A binder for this site has to satisfy two kinds of surface at once. The target here is archease, from an Anaerolineae bacterium, and the patch to be covered is rich in acids: Asp53, Glu55, Asp58, Glu60, Glu75 and Glu90 all lie within it. Between them are neutral and greasy places, among them Ala56, Pro57, Ala61, Ala65, Phe97 and Tyr120, while His114 and Lys116 sit at one edge. Charged groups give up water when they are buried, so each needs a suitable partner, whereas the greasy places call for close packing.

Target sequence: MTRFYQELEHTADWTVRVWGDSLAALFEHAAEAMFELQGADLDANAPVINAIDCEAPDLEALLIAWLSELLYRSETADVVYTRFSIEITEDAAAQSFQLAASASGHRGRGPLSHVKAVTYYNLAVEQTAAGWEATITFDT

The starting design is a minibinder of 77 residues that meets the acids with many arginines and covers the greasy surface with Phe62, Trp64 and Met66.

Starting binder sequence: RVRVRFARYRDEDLRRLLAANADHIRSLGPDLPPGAAREFRWETPRGPFTLTIRRSRRHPDFLWVMARPLPERLRRR

Predicted starting complex, target first:
């Protein structure tokens, strides 16, 4: 049983709370939540591997860029992503955060539901005593 | 004075299109408080895009702009 997110509201939009013991773990768990909420099996074989790079001026924008890129690629390449390897670094000189990731999945979305967008609504990436957390709202 | 910064794109023509429209894009979100964002559909010669304009709490001196192609499923008639 996965204990890295909790669905808070399931109506016209989906809102989830996600956490991790590092920024990379938080971003990984956010992606897992996004695909699992669409109906993905996170234990499925994942022979498709794609590299994803993102840059943003803050962690909220980086999270949005990360999840948005996954949604776009999933829709256009007919891929379900279920496993992730992520490195996040801060470039203070460039006033930015950089994400480099490998996303693994399988072709064929089949009957998965769709997320229209990930939104900034009440989004904050916050450091906690145990690591990191965010509350994320998806437009469905 | 609020500046506009664009997300990096490998597509040079897209980067030039965004730069050529920087003043218009700046006018789309003149009163965003720090931490806020607005999303627009932006029709271009390259097709429809979702344009997101955000003002970062961390760097409130600029507007962060992302333009992503609209997936075919979300493109209307």
């Amino acid at each position: 049983m996965t204990r890295f997110y909790q669905e808070l509201e399931h109506t016209a939009d989906w809102t989830v709370r996600v956490w991790g013991d590092s920024l990379a773990a938080l971003f990984e768990h956010a992606a897992e939540a996004m695909f699992e909420l669409q109906g993905a099996d996170l234990d499925a074989n994942a022979p498709v591997i794609n590299a994803i790079d993102c840059e943003a001026p803050d962690l909220e924008a980086l999270l949005i860029a990360w999840l948005s890129e996954l949604l776009y690629r999933s829709e256009t390449a007919d891929v379900v992503y279920t496993r992730f390897s992520i490195e996040i670094t801060e470039d203070a000189a460039a006033q930015s955060f950089q994400l480099a990731a490998s996303a693994s999945g399988h072709r064929g979305r089949g009957p998965l539901s769709h997320v229209k967008a990930v939104t900034y609504y009440n989004l904050a990436v916050e450091q906690t005593a145990a690591g990191w957390e965010a509350t994320i709202t998806f437009d469905t | 004075r609020v500046r506009v910064r664009f997300a990096r794109y490998r597509d040079e023509d897209l980067r030039r299109l965004l730069a050529a429209n920087a003043d218009h894009i700046r006018s789309l979100g003149p009163d965003l408080p720090p931490g806020a964002a607005r999303e627009f559909r932006w029709e271009t010669p390259r097709g429809p895009f979702t344009l997101t304009i955000r003002r970062s709490r961390r760097h409130p001196d600029f507007l962060w702009v992302m333009a992503r192609p609209l997936p075919e499923r979300l493109r209307r008639r």

Every structure and every outcome described here is computed, not measured, and an experiment could disagree. Each candidate is compared with the incumbent, the best design so far, and replaces it only if it comes out ahead.

The first candidate carries Arg5Phe, in the binder's first strand. It comes out far behind the incumbent in the prediction. In the incumbent, the side chain of Arg5 hydrogen-bonds to the backbone of target Ala94. With phenylalanine the model finds no placement it can trust. A likely reason is that a phenyl ring cannot form hydrogen bonds of this kind. The starting design remains the incumbent.

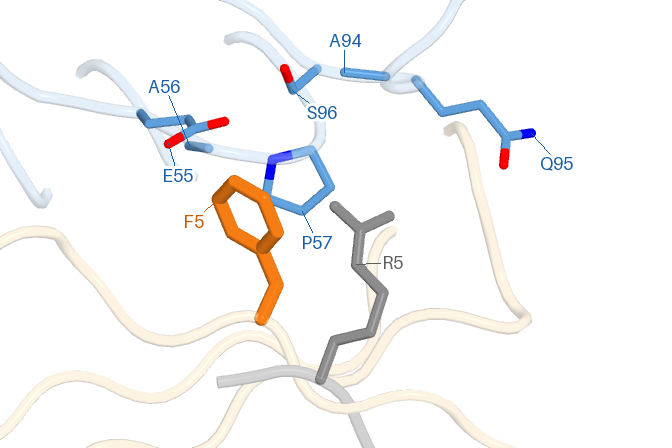
Arg5Phe, with the old side chain in gray, the new one in orange and target residues, including Ala94 and Gln95, in blue. Here and below, any dashes link polar atoms that lie close in one sampled model; the text goes by what most predictions agree on, which may be fewer bonds.

The next candidate is Arg73Pro, in a loop near the binder's C-terminal end. The modelled interaction gets weaker. Arg73 forms a salt bridge with target Glu75, packs against Glu75 and His114, and hydrogen-bonds to His114 and to the backbone of Val115. Pro73 keeps no lasting contact, and the predicted pose moves. Proline's side chain has neither charge nor hydrogen-bonding groups, which probably accounts for much of the loss. The incumbent stands.

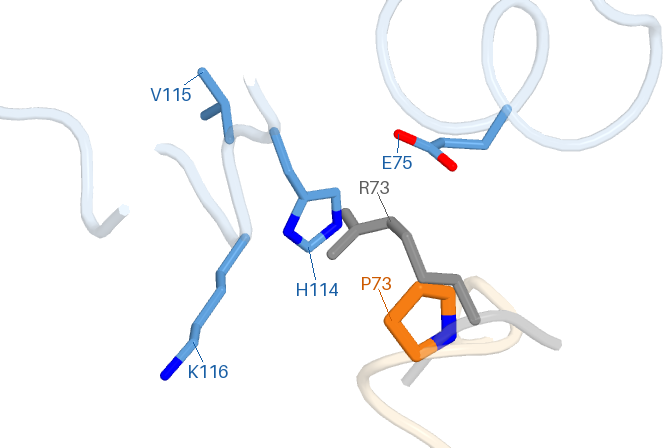
Arg73Pro beside target residues Glu75, His114, Val115 and Lys116.

Arg54Lys follows, in the binder's third strand. This candidate falls far behind. Arg54 makes salt bridges with target Asp58 and Glu60 and also lies against Tyr120, and the lysine version gives no reliable pose in which to look for replacements. Positive charge is conserved here, so charge alone does not seem to be enough; arginine's larger, flatter head group may matter. The incumbent is unchanged.

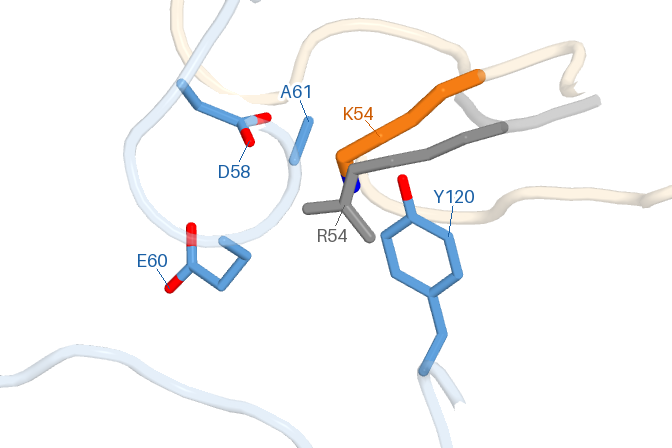
Arg54Lys near target residues Asp58, Glu60, Ala61 and Tyr120.

In the fourth strand, the mutation Arg68Gln is tried. The modelled interaction gets much weaker, and the incumbent is kept. Arg68 packs against target Ser68, a modest contact, yet with glutamine the model cannot place the binder with confidence. Glutamine is shorter and uncharged, but one packing contact does not explain so large a drop.

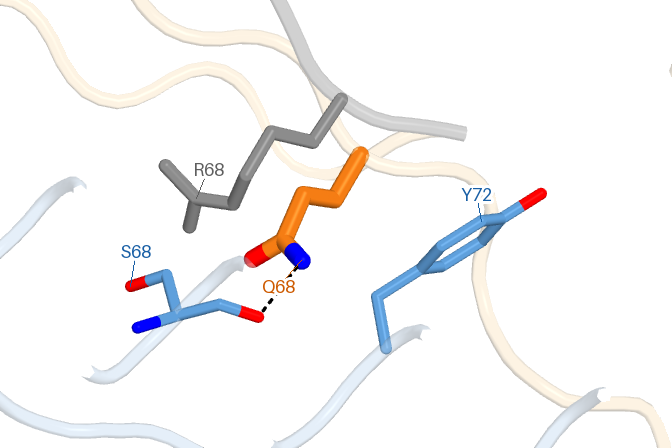
Arg68Gln beside target residues Ser68 and Tyr72.

His59Ala changes a loop residue of the binder. The prediction scarcely moves, and the candidate does not displace the incumbent. His59 packs against target Pro57 and Gln95 and hydrogen-bonds to Gln95. Alanine is too small to keep any of this, and the pose shifts. That the result holds level suggests these contacts add little on balance, or that the shifted pose makes up for them.

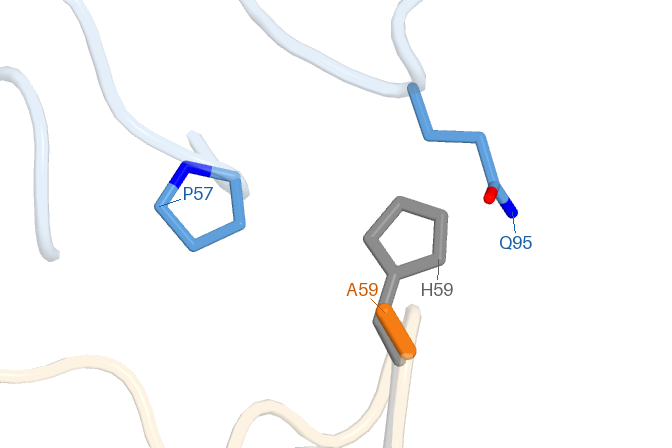
His59Ala beside target residues Pro57 and Gln95.

One position earlier in the same loop, Arg58Trp is tested. It comes out far behind. Arg58 forms a salt bridge with target Glu90 and packs on Asp58 and Phe97; with tryptophan no dependable pose emerges. Tryptophan is aromatic and could in principle suit Phe97, but it is bulky and cannot answer the charge of Glu90, which may be why it fails in the model. The incumbent remains.

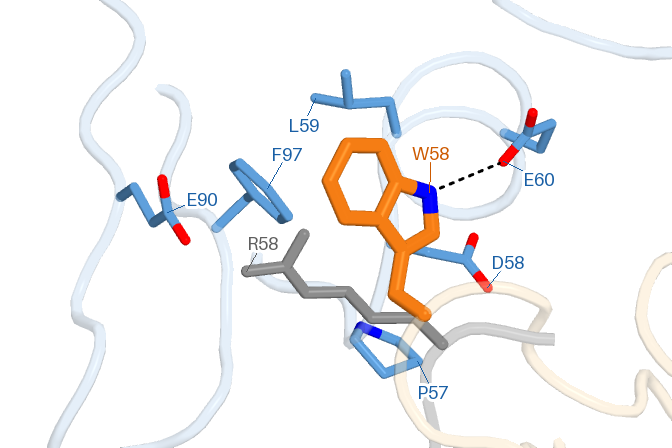
Arg58Trp among target residues including Asp58, Glu90 and Phe97.

Arg8Asn alters a loop residue that follows the first strand. The modelled interaction gets much weaker. Arg8 pairs with target Glu55, through both a salt bridge and packing, and the asparagine version has no trustworthy pose. Asparagine is polar but short and neutral, so it cannot replace the salt bridge. The incumbent holds its place.

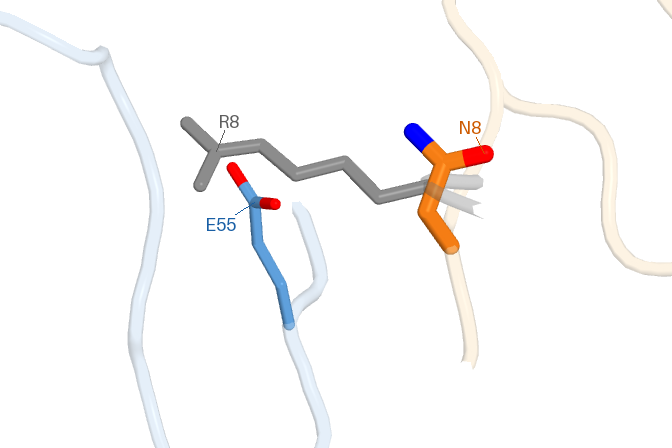
Arg8Asn facing target residue Glu55.

The same position is then given threonine, as Arg8Thr, again on the starting design. This too lands far behind. The contacts at stake are the same salt bridge and packing with target Glu55, and once more the model settles on no confident arrangement. Two small, uncharged polar residues have now failed here, consistent with a need for positive charge opposite the acid. The incumbent does not change.

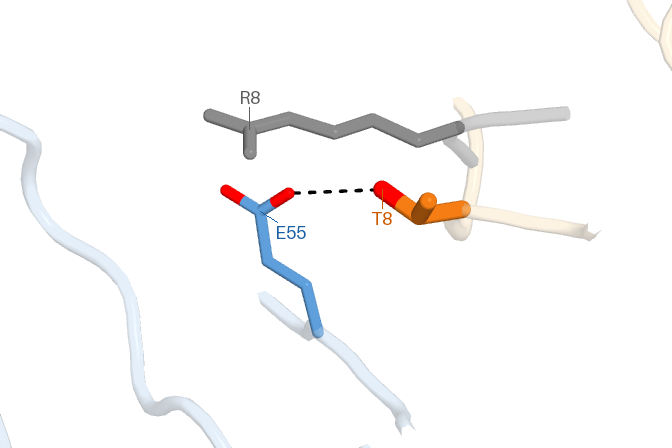
Arg8Thr facing target residue Glu55.

Arg54Phe returns to the third strand. The candidate comes out behind, though not by the wide margin seen with lysine. Phe54 packs on target Asp58, Ala61 and Tyr120, but the salt bridges to Asp58 and Glu60 are gone. The pose also shifts, and binder residues Thr52 and His59 lose their packing on Tyr120 and Pro57. The ring seems to suit the greasy side of this spot while leaving the acids without a polar partner. The incumbent stays.

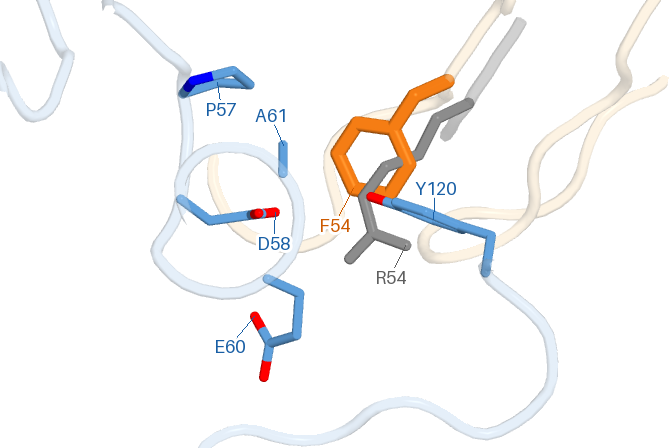
Arg54Phe among target residues Asp58, Glu60, Ala61 and Tyr120.

Ala7Pro sits in the loop just before Arg8. The modelled interaction gets stronger, and this candidate becomes the new incumbent. Ala7 has no lasting contact with the target, and Pro7 only grazes Glu55, so the contacts offer little explanation. Proline does restrict a backbone, and a steadier loop beside Arg8 is one possible reason.

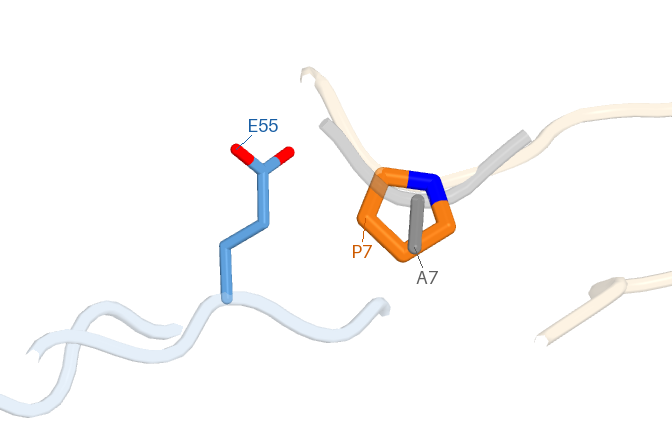
Ala7Pro near target residue Glu55.

Built on that design, Met66Glu changes the middle of the fourth strand. It comes out ahead and is carried forward with Ala7Pro. Met66 packs on target Ala65; Glu66 instead hydrogen-bonds to Tyr120 and packs against it. Packing of the binder's Trp64 on target Glu55 is lost along the way. Adding an acid to a binder for an acidic surface looks risky, but here the local partner is a tyrosine, whose hydroxyl can hydrogen-bond with a carboxylate, and that probably helps.

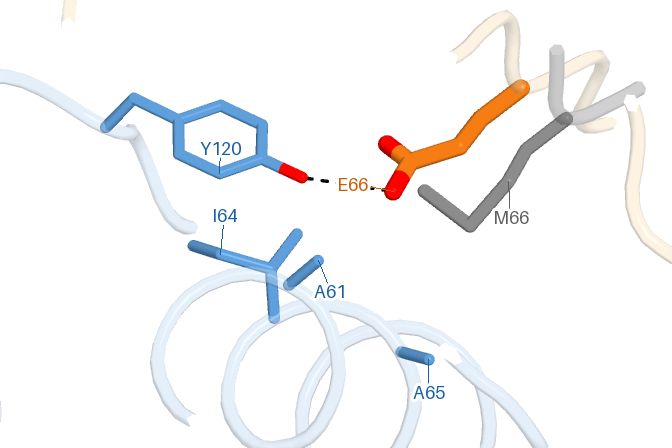
Met66Glu near target residues Ala61, Ile64, Ala65 and Tyr120.

Leu51Phe, in the third strand, is the next mutation. The modelled interaction gets weaker, and the incumbent keeps both of its mutations. Neither Leu51 nor Phe51 has a steady contact with the target. The one recorded change is at a distance: the side chain of His59 loses a hydrogen bond to the backbone of target Pro57. The larger ring may disturb its surroundings, but the contacts do not settle the matter.

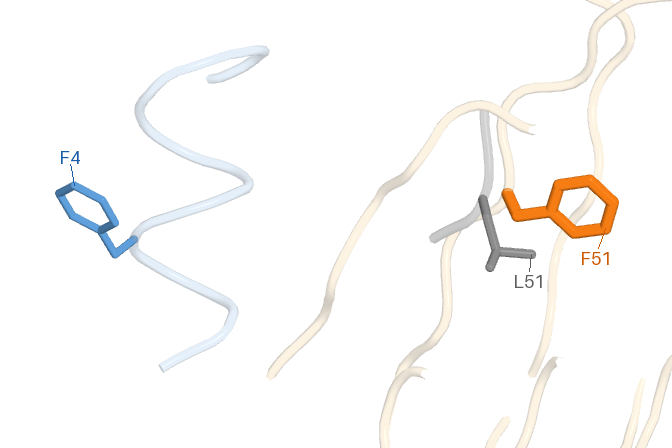
Leu51Phe, with target residue Phe4 the only one drawn.

Arg54Tyr brings a third aromatic-or-basic comparison to position 54, now alongside Pro7 and Glu66. The candidate comes out ahead, and Tyr54 joins the incumbent. In this background Arg54 makes a salt bridge with target Asp58 and packs on Tyr120. Tyr54 hydrogen-bonds to Asp58 and packs on Asp58, Ala61 and Tyr120. Elsewhere the changes are mixed: Arg5 regains its hydrogen bond to the backbone of Ala94 and Trp64 its packing on Glu55, while Arg8's backbone hydrogen bond to Glu55, His59's bond to the backbone of Pro57 and Arg73's packing on Glu75 disappear. Tyrosine plausibly works because it joins an aromatic face to a polar hydroxyl, which phenylalanine lacks.

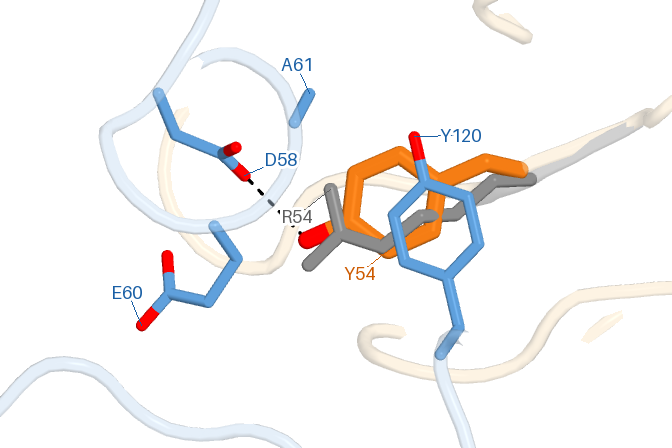
Arg54Tyr among target residues Asp58, Glu60, Ala61 and Tyr120.

Leu74Val trims a loop side chain near the binder's C-terminal end. The outcome is essentially level, so the incumbent is retained. Leu74 packs on target Lys116, and the smaller valine has no steady contact. This contact appears to contribute little to the prediction.

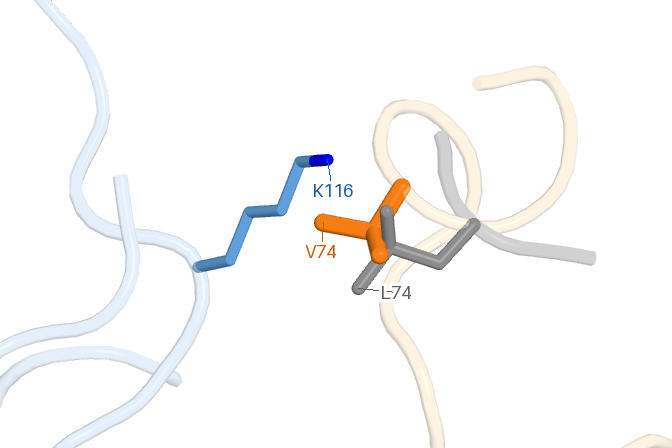
Leu74Val near target residue Lys116.

Arg58Tyr revisits the loop position where tryptophan was tried on the starting design. It finishes about even with the incumbent, which is kept. Tyr58 still packs on target Asp58 but gives up Phe97 and the salt bridge with Glu90. Meanwhile the binder's Arg57 gains a salt bridge with Glu60, His59 regains its hydrogen bond to the backbone of Pro57, and Arg5 loses its bond to the backbone of Ala94. Gains and losses may roughly cancel.

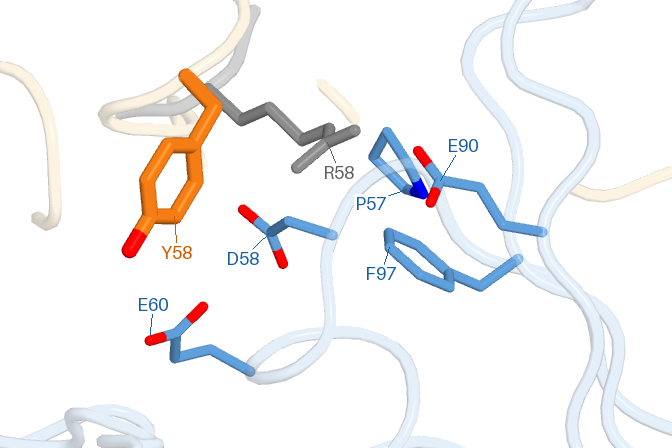
Arg58Tyr among target residues including Asp58, Glu60, Glu90 and Phe97.

Arg1Gly changes the first residue of the binder. The prediction is practically the same, and the incumbent stays in place. Neither arginine nor glycine has a steady contact with the target here, which fits the flat result: a charge that meets no partner has little to offer.

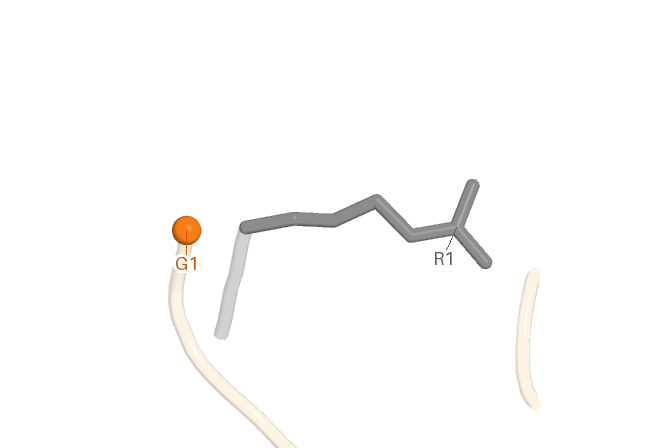
Arg1Gly at the start of the binder, with no target residue close enough to be drawn.

The best design overall is therefore the starting binder with Ala7Pro + Met66Glu + Arg54Tyr. It comes out far ahead of the start in the prediction, and its modelled interface is a confident one.

Final binder sequence: RVRVRFPRYRDEDLRRLLAANADHIRSLGPDLPPGAAREFRWETPRGPFTLTIYRSRRHPDFLWVEARPLPERLRRR

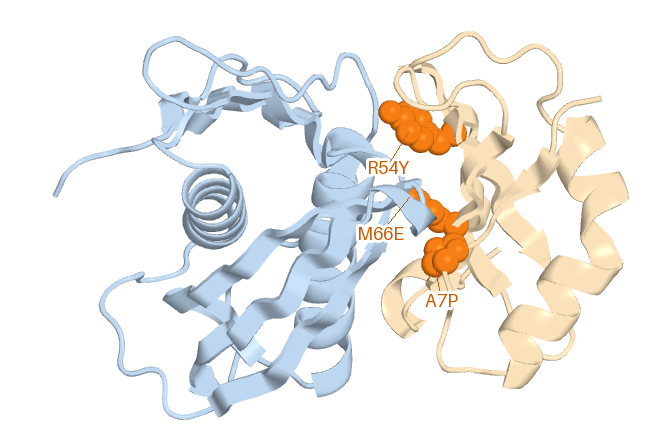
The whole final complex, with the target in pale blue, the binder in pale orange and the side chains that differ from the start as orange spheres.

What this target wants, as far as the predictions show, is charge where an acid needs it and mixed chemistry where acid and aromatic surface meet. Arginine is favored at binder position 8, facing Glu55, where both neutral replacements fail badly. It is also favored at position 5, where it reaches the backbone of Ala94, at 73, near Glu75 and His114, and at 68, although the contact with Ser68 does not explain why. Each of these last three rests on a single substitution.

Position 54 favors tyrosine, which can pack on Ala61 and Tyr120 while hydrogen-bonding to Asp58. Lysine and phenylalanine both fall behind there, but they were tried before Pro7 and Glu66 were present, so the comparison is not perfectly clean. At position 66, glutamate suits Tyr120 better than methionine suits Ala65. Proline at 7 helps for reasons the contacts leave open.

Other positions are more forgiving. Arginine and tyrosine come out about level at 58, where tryptophan does badly, though in an earlier background. His59 and Leu74 can be trimmed at little predicted cost, and position 1 seems free. Phe62 and Trp64 cover Pro57 and its neighbors in the final model, but neither was varied, so their importance is untested.

The predictions advise against removing an arginine that faces an acid without supplying another polar partner, against assuming that lysine can stand in for arginine, and against adding bulk at positions 51 and 58 without checking the whole pose.